Substitutions in a minibinder for a Rieske domain protein

The target is a Rieske domain-containing protein from Intrasporangiaceae.

Target sequence: MASARVASARVAPDLVALCGLKHVPTRHGAAITVAGVPLALFRAGDRVWAVEDRNPYTGCGVAGGRMSRVGRTPVVVSPMYHLVFDLRTGACLNAVGLPQQRLRTVPVEVVADVVHIDVTALRADRAVAVGVSA

Starting minibinder, 92 residues: SKAIEELKEAIERLKEYEKELDEAGKSKDNKEKRRAIRKISYEAFEYVGEILLENYEEIQSDPEARKLLAEINKLILSIEPKINEIAGQISQ

Modelled complex:
């Protein structure tokens, strides 16, 4: 079957239920592999963010990083190398003098205290990475 | 300003630790290598992170602070391959 875009609306997203909200720690991330992609989950209160577990500058994981805030922006401070990533956008807040790169973000929904993610973009990205045009 | 002074201190610490890491890389003593890697991770990288979080807005708005941050970023990227090489030596 061709990978033509089936209805692009969120009416039928490719959601994956991961875990109860309470199982996501609040001081550091939780690492999980979904659809073959390593991810990191971060939580503050009832809010959860999901990112690819790969620092775009170093290639190392970010799940072990410390969750914090810059003003009202939720951030992760990467393990070992002090880089600070905005969990909403993936932007590195302190990459002055470095090439512009982003931590890959993945949409999250929390429904009845269960964390879900939308894996649609992850699957499209893997197709491109393997050399298959979508 | 306080942010500028802390950024300058961070640069000097990173340079000193890079020198210590270079010396440890020449050593045949794996205890020295482990100590150097732990020292720079624990005493330098965490320190830089705290400065940045505590002073983010001031650093983003001050051209001198941004220039110092760019230097810090270059130093850290220069140091990373050295840590990886030394860690590999320990695994041998």
């Amino acid at each position: 079957m061709a990978s033509a875009r089936v209805a692009s609306a969120r009416v039928a997203p490719d959601l994956v239920a991961l875990c109860g909200l309470k199982h996501v720690p609040t001081r550091h991330g939780a690492a999980i592999t979904v659809a073959g992609v390593p991810l990191a989950l971060f939580r503050a209160g009832d809010r959860v963010w999901a990112v690819e577990d790969r620092n775009p500058y170093t290639g190392c994981g970010v799940a072990g990083g410390r969750m914090s805030r810059v003003g009202r922006t939720p951030v992760v401070v990467s393990p070992m190398y002090h880089l600070v990533f905005d969990l909403r956008t993936g932007a590195c807040l302190n990459a002055v003098g470095l090439p512009q790169q982003r931590l890959r973000t993945v949409p999250v929904e929390v429904v009845a205290d269960v964390v879900h993610i939308d894996v649609t973009a992850l699957r499209a990205d893997r197709a491109v990475a393997v050399g298959v045009s979508a | 300003s306080k942010a500028i002074e802390e950024l300058k201190e961070a640069i000097e610490r990173l340079k000193e630790y890079e020198k210590e890491l270079d010396e440890a890389g020449k050593s045949k003593d794996n205890k020295e290598k482990r100590r150097a890697i732990r020292k720079i991770s624990y005493e330098a990288f965490e320190y830089v992170g705290e400065i940045l979080l505590e002073n983010y807005e001031e650093i983003q708005s001050d051209p001198e602070a941004r220039k110092l941050l760019a230097e810090i970023n270059k130093l850290i990227l220069s140091i990373e391959p050295k840590i990886n090489e030394i860690a590999g030596q320990i695994s041998q």

All structures and binding outcomes here are computational predictions, and none has been measured.

The first design is E50Y/R66E/N84H. On the binder's helix 2, Glu50 grazes target Arg66. On helix 3, the binder's own Arg66 rests on target Val96, and Asn84 brushes target Tyr81. All told, the variant is predicted to bind more weakly than its parent, the starting design. It has no reliable pose, so the contacts cannot show which substitution is responsible.

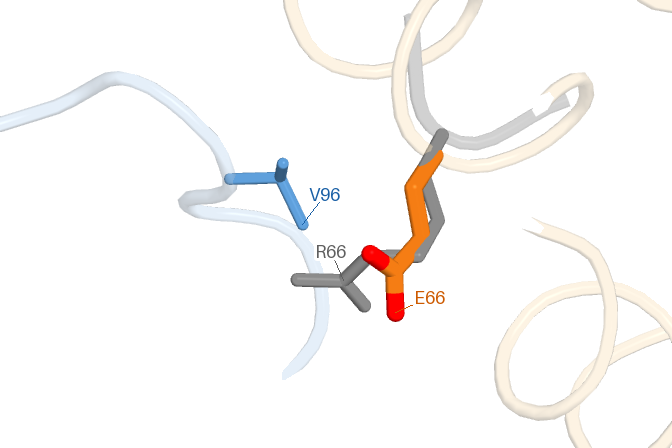
The R66E site beside target Val96; in the close-ups, old side chains are gray, new ones orange and target residues blue. The close-ups each come from a single predicted structure, whose polar contacts are dashed; the text follows the consensus of the predictions, so the two can differ.

L53F changes a helix 2 leucine that lies against target Val77 and Val84. In simulations of the complex, the variant is predicted to bind about as favorably as the parent. The ring reaches target Ser68, Arg69, Val70 and Val77, but binder Val48 leaves target His82 and binder Leu52 leaves target Asn94. The gains and losses may cancel, and the parent stays.

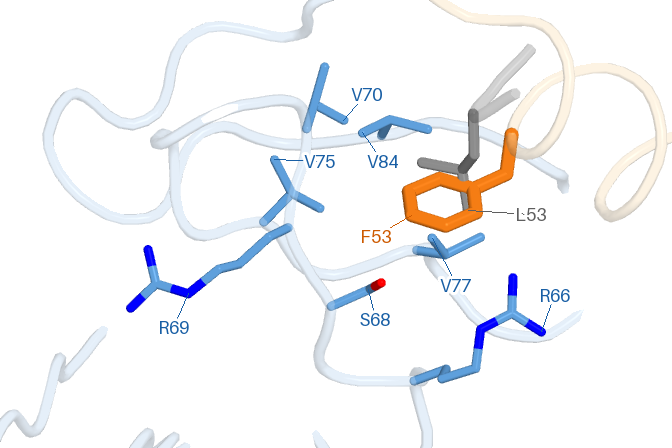
L53F with target Ser68, Arg69, Val70, Val77 and Val84.

N73Q lengthens a helix 3 side chain by one carbon. Asn73 hydrogen-bonds to target His82 and the backbone of Asn94 and Val96, and touches Leu98. Following N73Q, the complex shows impaired predicted binding, with no dependable pose. Glutamine offers the same amide, which suggests that these hydrogen bonds depend on asparagine's shorter reach.

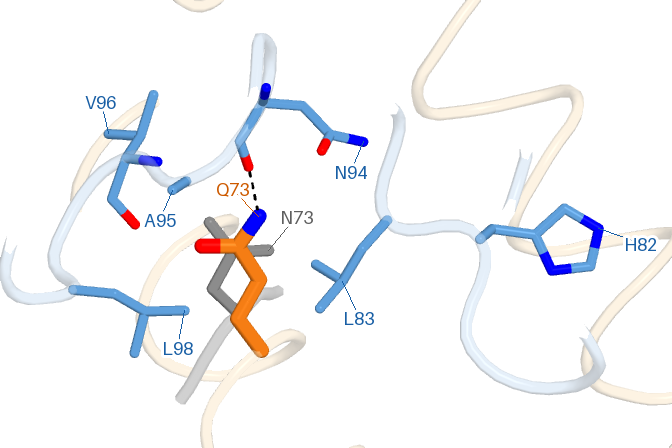
N73Q with target His82, Asn94, Val96 and Leu98.

L52F/L53W/N73Y puts aromatic rings at the two positions just tested and at Leu52, which contacts target His82 and Asn94. Carrying these substitutions, the modelled complex appears less stable than the parent, and its pose is uncertain. Crowding or the loss of the Asn73 amide could be the cause, but the effects cannot be separated.

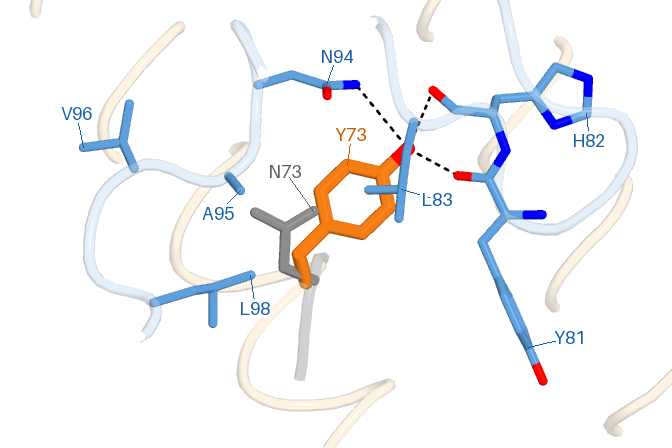
The N73Y site with target His82, Asn94, Val96 and Leu98.

S41R replaces a helix 2 serine that only skims target Met80. All told, the variant is predicted to bind far more strongly. Arg41 lies against Met80 and hydrogen-bonds to its backbone. Binder Tyr42 and Glu46 also close in on Met80, with Glu46 bonding to its backbone too, while binder Glu80 loosens from target Tyr81. Arginine's long stem and hydrogen-donating tip probably anchor the helix to this loop. This design becomes the parent.

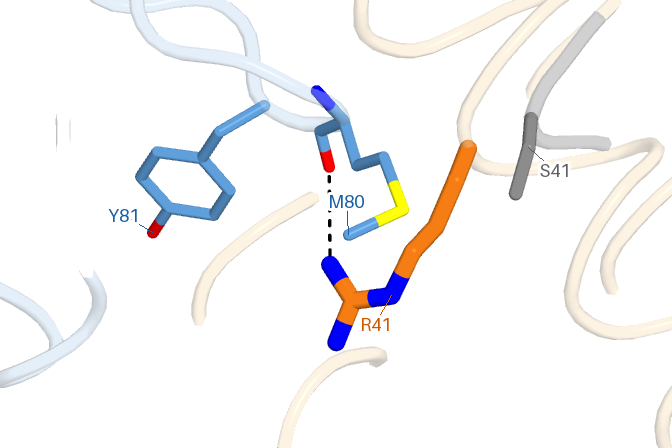
S41R with target Met80 and Tyr81.

E46A shortens the glutamate that now touches target Met80 and bonds to its backbone. In simulations, the variant is expected to bind much less favorably than the parent. Ala46 meets target His82 instead, and binder Tyr42, Val48 and Ile76 lose their contacts with target Met80, His82 and Tyr81, respectively. A methyl group cannot supply the hydrogen bond, and the helix apparently shifts without it.

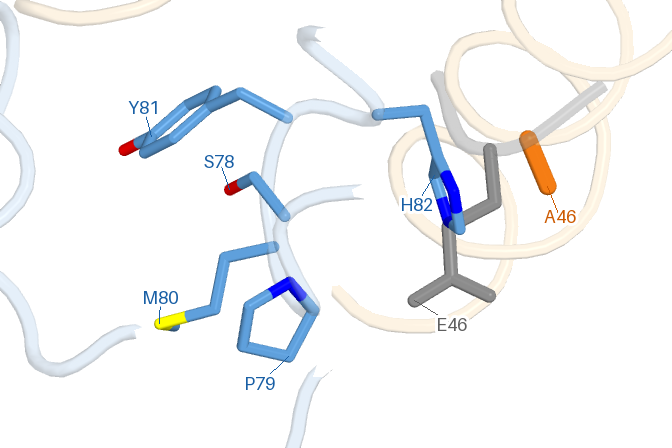
E46A with target Met80, Tyr81 and His82.

E50Q takes the charge off Glu50, which in this parent forms a salt bridge with target Arg66. Following the substitution, predicted binding is severely impaired. Gln50 makes no lasting contact, binder Arg41 and Glu46 lose their bonds to the target's Met80 backbone, and Tyr42 also leaves Met80. Since glutamine is nearly the same size, the charge seems to be what holds the helix in position.

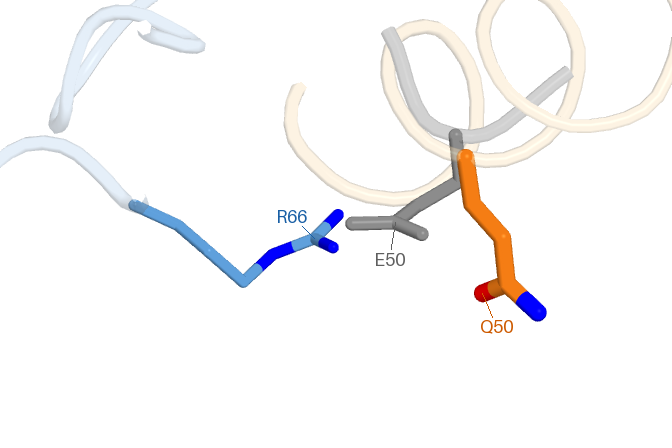
E50Q with target Arg66.

E46K reverses the charge of the glutamate bonded to target Met80. Carrying it, the modelled complex appears far less stable than the parent. Binder Lys46 and Tyr42 settle on target Tyr81, and Phe45 picks up target His82 as Val48 loses it. The Arg41 hydrogen bond also goes. Like alanine, lysine has no side-chain acceptor for a backbone NH, which may explain both results.

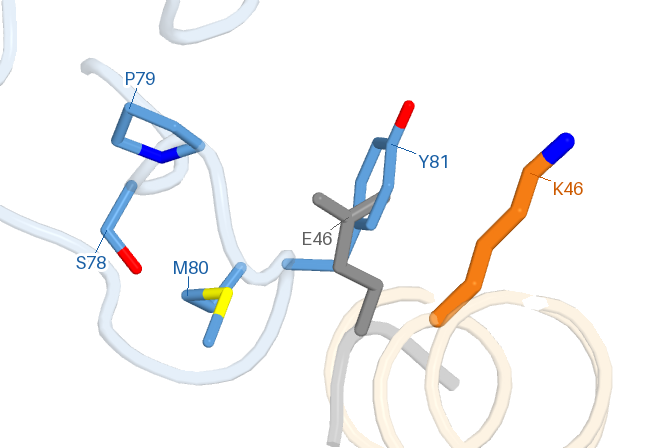
E46K with target Pro79, Met80 and Tyr81.

R41K keeps a positive charge where Arg41 touches target Met80 and bonds to its backbone. All told, the variant is expected to bind far more weakly. Lys41 still touches Met80 but makes no hydrogen bond, and binder Tyr42 and Glu46 come away from that residue, although binder Arg66 settles on target Val96. Charge alone seems insufficient, and arginine's longer reach and broad guanidinium group probably matter.

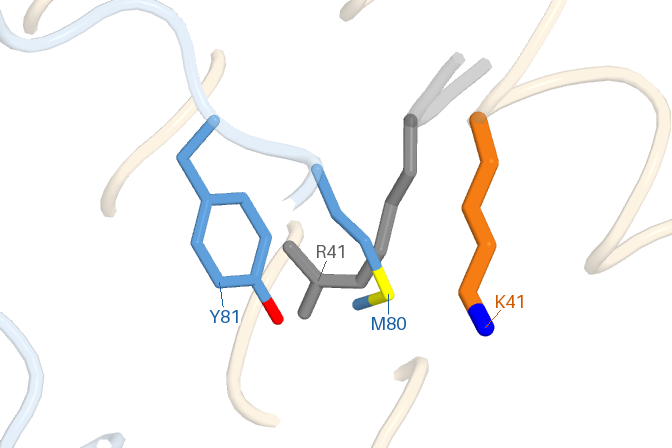
R41K with target Met80 and Tyr81.

Y56L swaps out a helix 2 tyrosine that sits against target Val70 and Leu93. In simulations, the variant's computed binding is much less favorable than the parent's. Leu56 keeps both partners, but farther along the helix, Arg41 loses its bond to target Met80, Tyr42 leaves Met80, and Phe45 leaves target Tyr81. The local contacts do not explain this, though the larger ring may set the helix's angle.

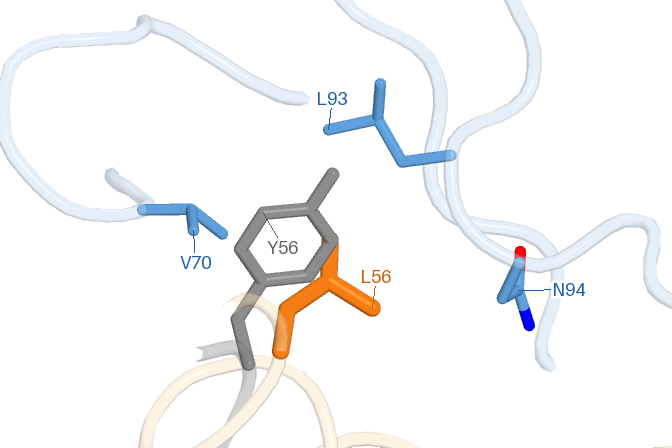
Y56L with target Val70, Leu93 and Asn94.

E46A/R66G/L69D again alters the glutamate at target Met80, along with binder Arg66, which grazes target Val96, and Leu69, which rests on target Asn94 and Val96. Following these substitutions, predicted binding is greatly impaired and no clear pose emerges. E46A was costly alone, so the other two cannot be judged, although glycine tends to weaken helices and aspartate is generally a poor partner for valine.

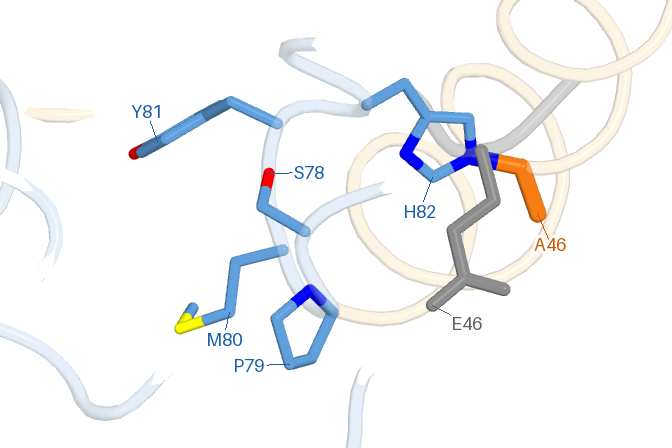
The E46A site with target Pro79, Met80, Tyr81 and His82.

F45L/E46R/E80Y changes the same glutamate, plus Phe45, which lies on target Tyr81, and Glu80, which brushes it. Carrying these, the modelled complex appears much less stable than the parent. Leu45 stays on Tyr81, and Arg46 meets target His82. Binder Tyr80 bonds to the backbone of target Tyr57 and touches Thr58 and Tyr81, while binder Asn84 bonds to Tyr81. However, binder Arg41 and Asn73 lose their bonds to Met80 and His82, respectively. The result fits a need for Glu46, though no substitution is isolated.

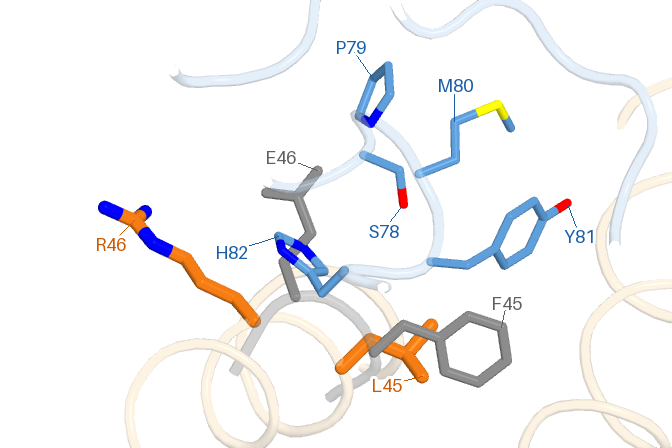
F45L and E46R with target Met80, Tyr81 and His82.

N73E/I76T/E80D alters helix 3 at the hydrogen-bonding Asn73, at Ile76, which touches target Tyr81 and His82, and at Glu80 beside Tyr81. All told, the variant is predicted to bind far more weakly, and its placement is uncertain. Glutamate is longer than asparagine and cannot donate hydrogen bonds when charged, so N73E is a plausible cause, but the other two may contribute.

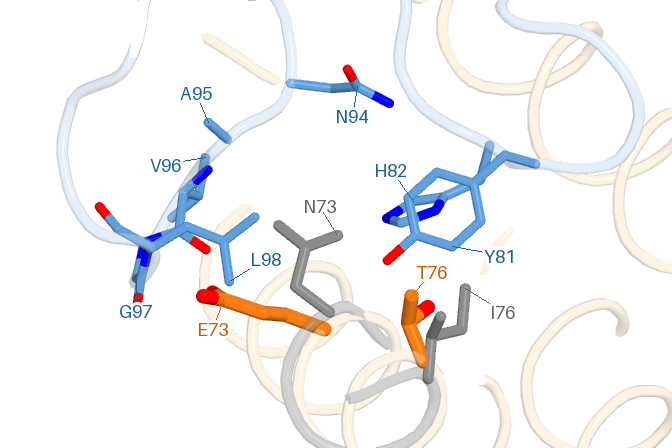
N73E and I76T, laid onto the parent's pose, with target Tyr81, His82, Asn94, Val96 and Leu98.

L53I moves the branch point of a leucine that, in this parent, contacts target Ser68 and Val77. In simulations, the variant is predicted to bind more favorably than the parent. Ile53 nestles against target Val70, Val75 and Val77. Phenylalanine brought no gain here, so the benefit probably comes from a shape that fits these valines on the target's strands. L53I joins S41R in the new parent.

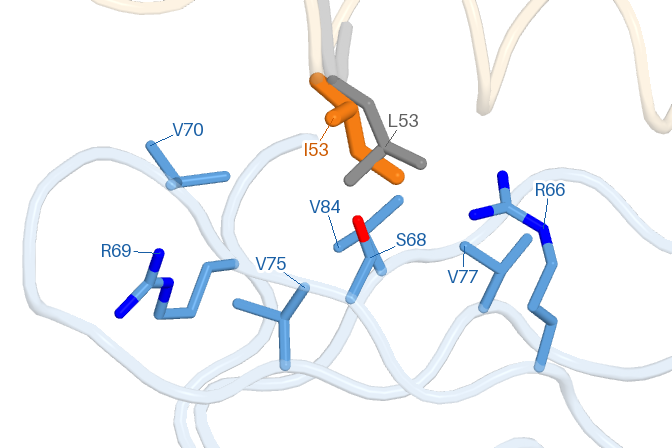
L53I with target Ser68, Val70, Val75 and Val77.

R41K is now made in this parent, where Arg41 still lies on target Met80 and bonds to its backbone. Following the substitution, predicted binding is sharply impaired. As before, lysine touches Met80 without the hydrogen bond, and binder Tyr42 and Glu46 let go. The fit at position 53 apparently cannot make up for the arginine.

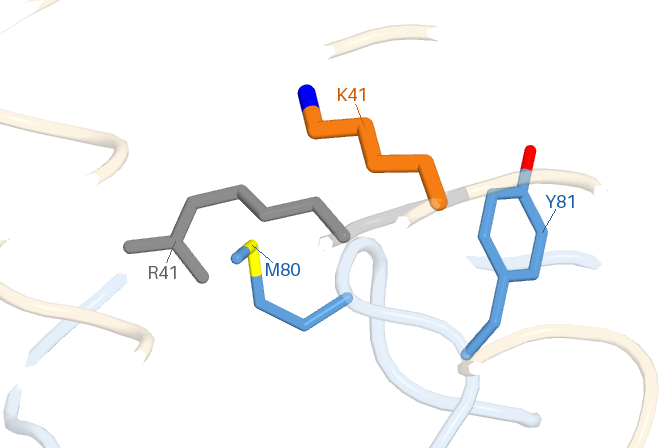
R41K in the Ile53 parent, with target Met80 and Tyr81.

R41D puts a short acid in place of that same arginine at target Met80. Carrying it, the modelled complex appears far less stable than the parent. Asp41 hydrogen-bonds to target His82 and binder Glu80 regains target Tyr81, but Tyr42 and Glu46 again lose Met80. Serine, lysine and aspartate all leave those neighbors off the methionine, suggesting that arginine organizes the whole patch.

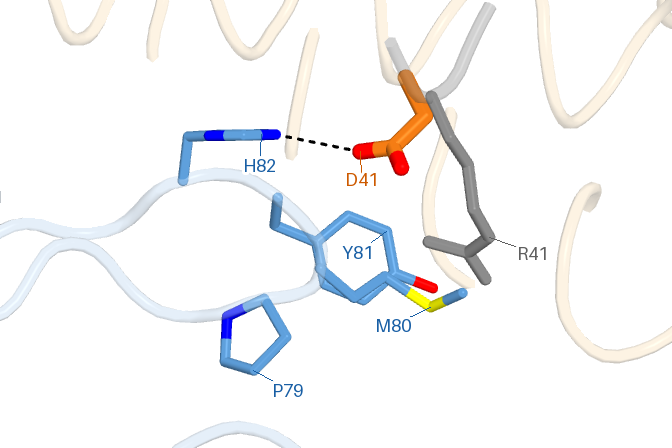
R41D with target Met80, Tyr81 and His82.

A44G/Q60K/I76V changes Ala44, which has no regular target contact, Gln60, which skims target Leu93, and Ile76, which rests on target Tyr81 and His82. All told, the variant is predicted to bind more strongly. Gly44 and Lys60 make no lasting contact, and Val76 keeps both partners. Binder Phe45 gains target His82, and Ile53 gains target Ser68. The smaller side chains may let the helices settle closer, but no single substitution can be credited. All three are carried forward.

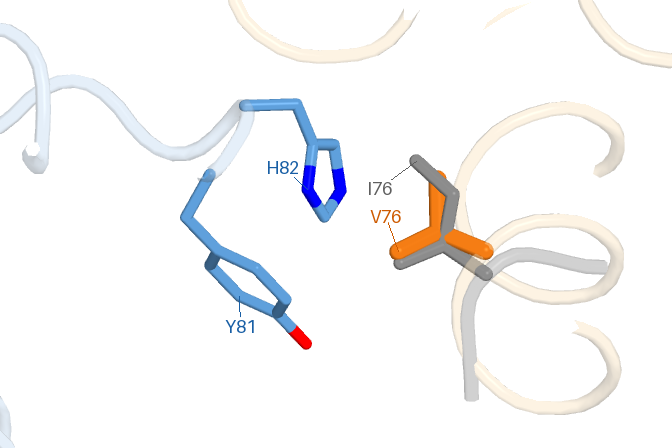
The I76V site with target Tyr81 and His82.

V48T gives a hydroxyl to a helix 2 valine that touches target His82. In simulations, the variant is expected to bind about as favorably as the parent. Thr48 keeps that contact, and binder Glu46 gains a backbone-to-backbone hydrogen bond with target Tyr81, while Phe45 loses His82. Threonine's similar shape probably explains the tolerance, and the parent is kept.

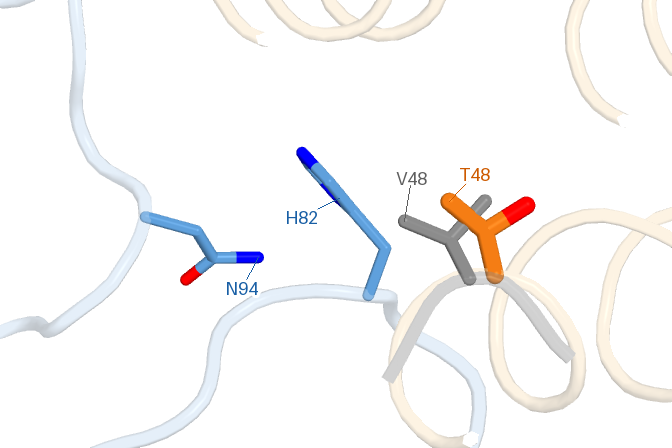
V48T with target His82 and Asn94.

The best design overall is S41R/A44G/L53I/Q60K/I76V. It has a confidently modelled interface and is predicted to bind far more strongly than the starting design.

Final sequence: SKAIEELKEAIERLKEYEKELDEAGKSKDNKEKRRAIRKIRYEGFEYVGEILIENYEEIKSDPEARKLLAEINKLVLSIEPKINEIAGQISQ

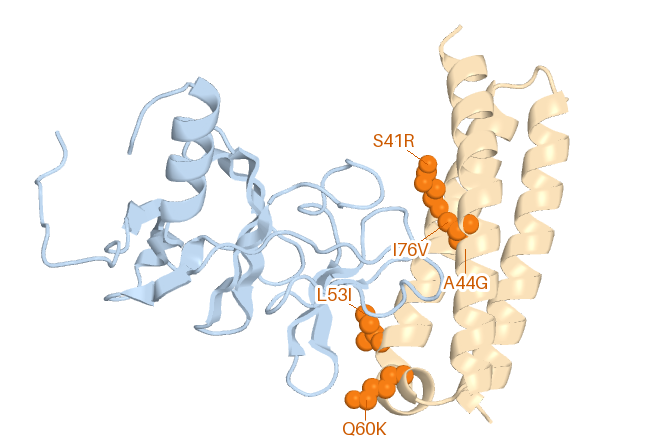
The final complex, with the target pale blue, the binder pale orange and the side chains that differ from the start as orange spheres.

Against this target, the predictions favor precise polar anchors on binder helix 2: arginine at 41 and glutamate at 46 for the target's Met80 backbone, and glutamate at 50 for target Arg66. Around them, binder Tyr42 and Phe45 cover the loop from target Met80 to His82, and position 48 accepts valine or threonine. Farther along, the predictions favor isoleucine at 53 against the target's valines and tyrosine at 56 against target Val70 and Leu93, with Leu52 packing alongside.

On helix 3, they favor asparagine at 73 to link target His82 with the backbone of Asn94 and Val96. Binder Leu69 and Ala70 cover target Val96, and Val76 meets target Tyr81 and His82, though these positions were never tested alone.

The predictions argue against removing or reversing the anchors' charges, adding bulk at 73 or shrinking Tyr56 to leucine. Even conservative substitutions such as R41K, E50Q and N73Q weaken modelled binding, so this surface appears to care about exact reach and hydrogen-bond geometry as well as charge.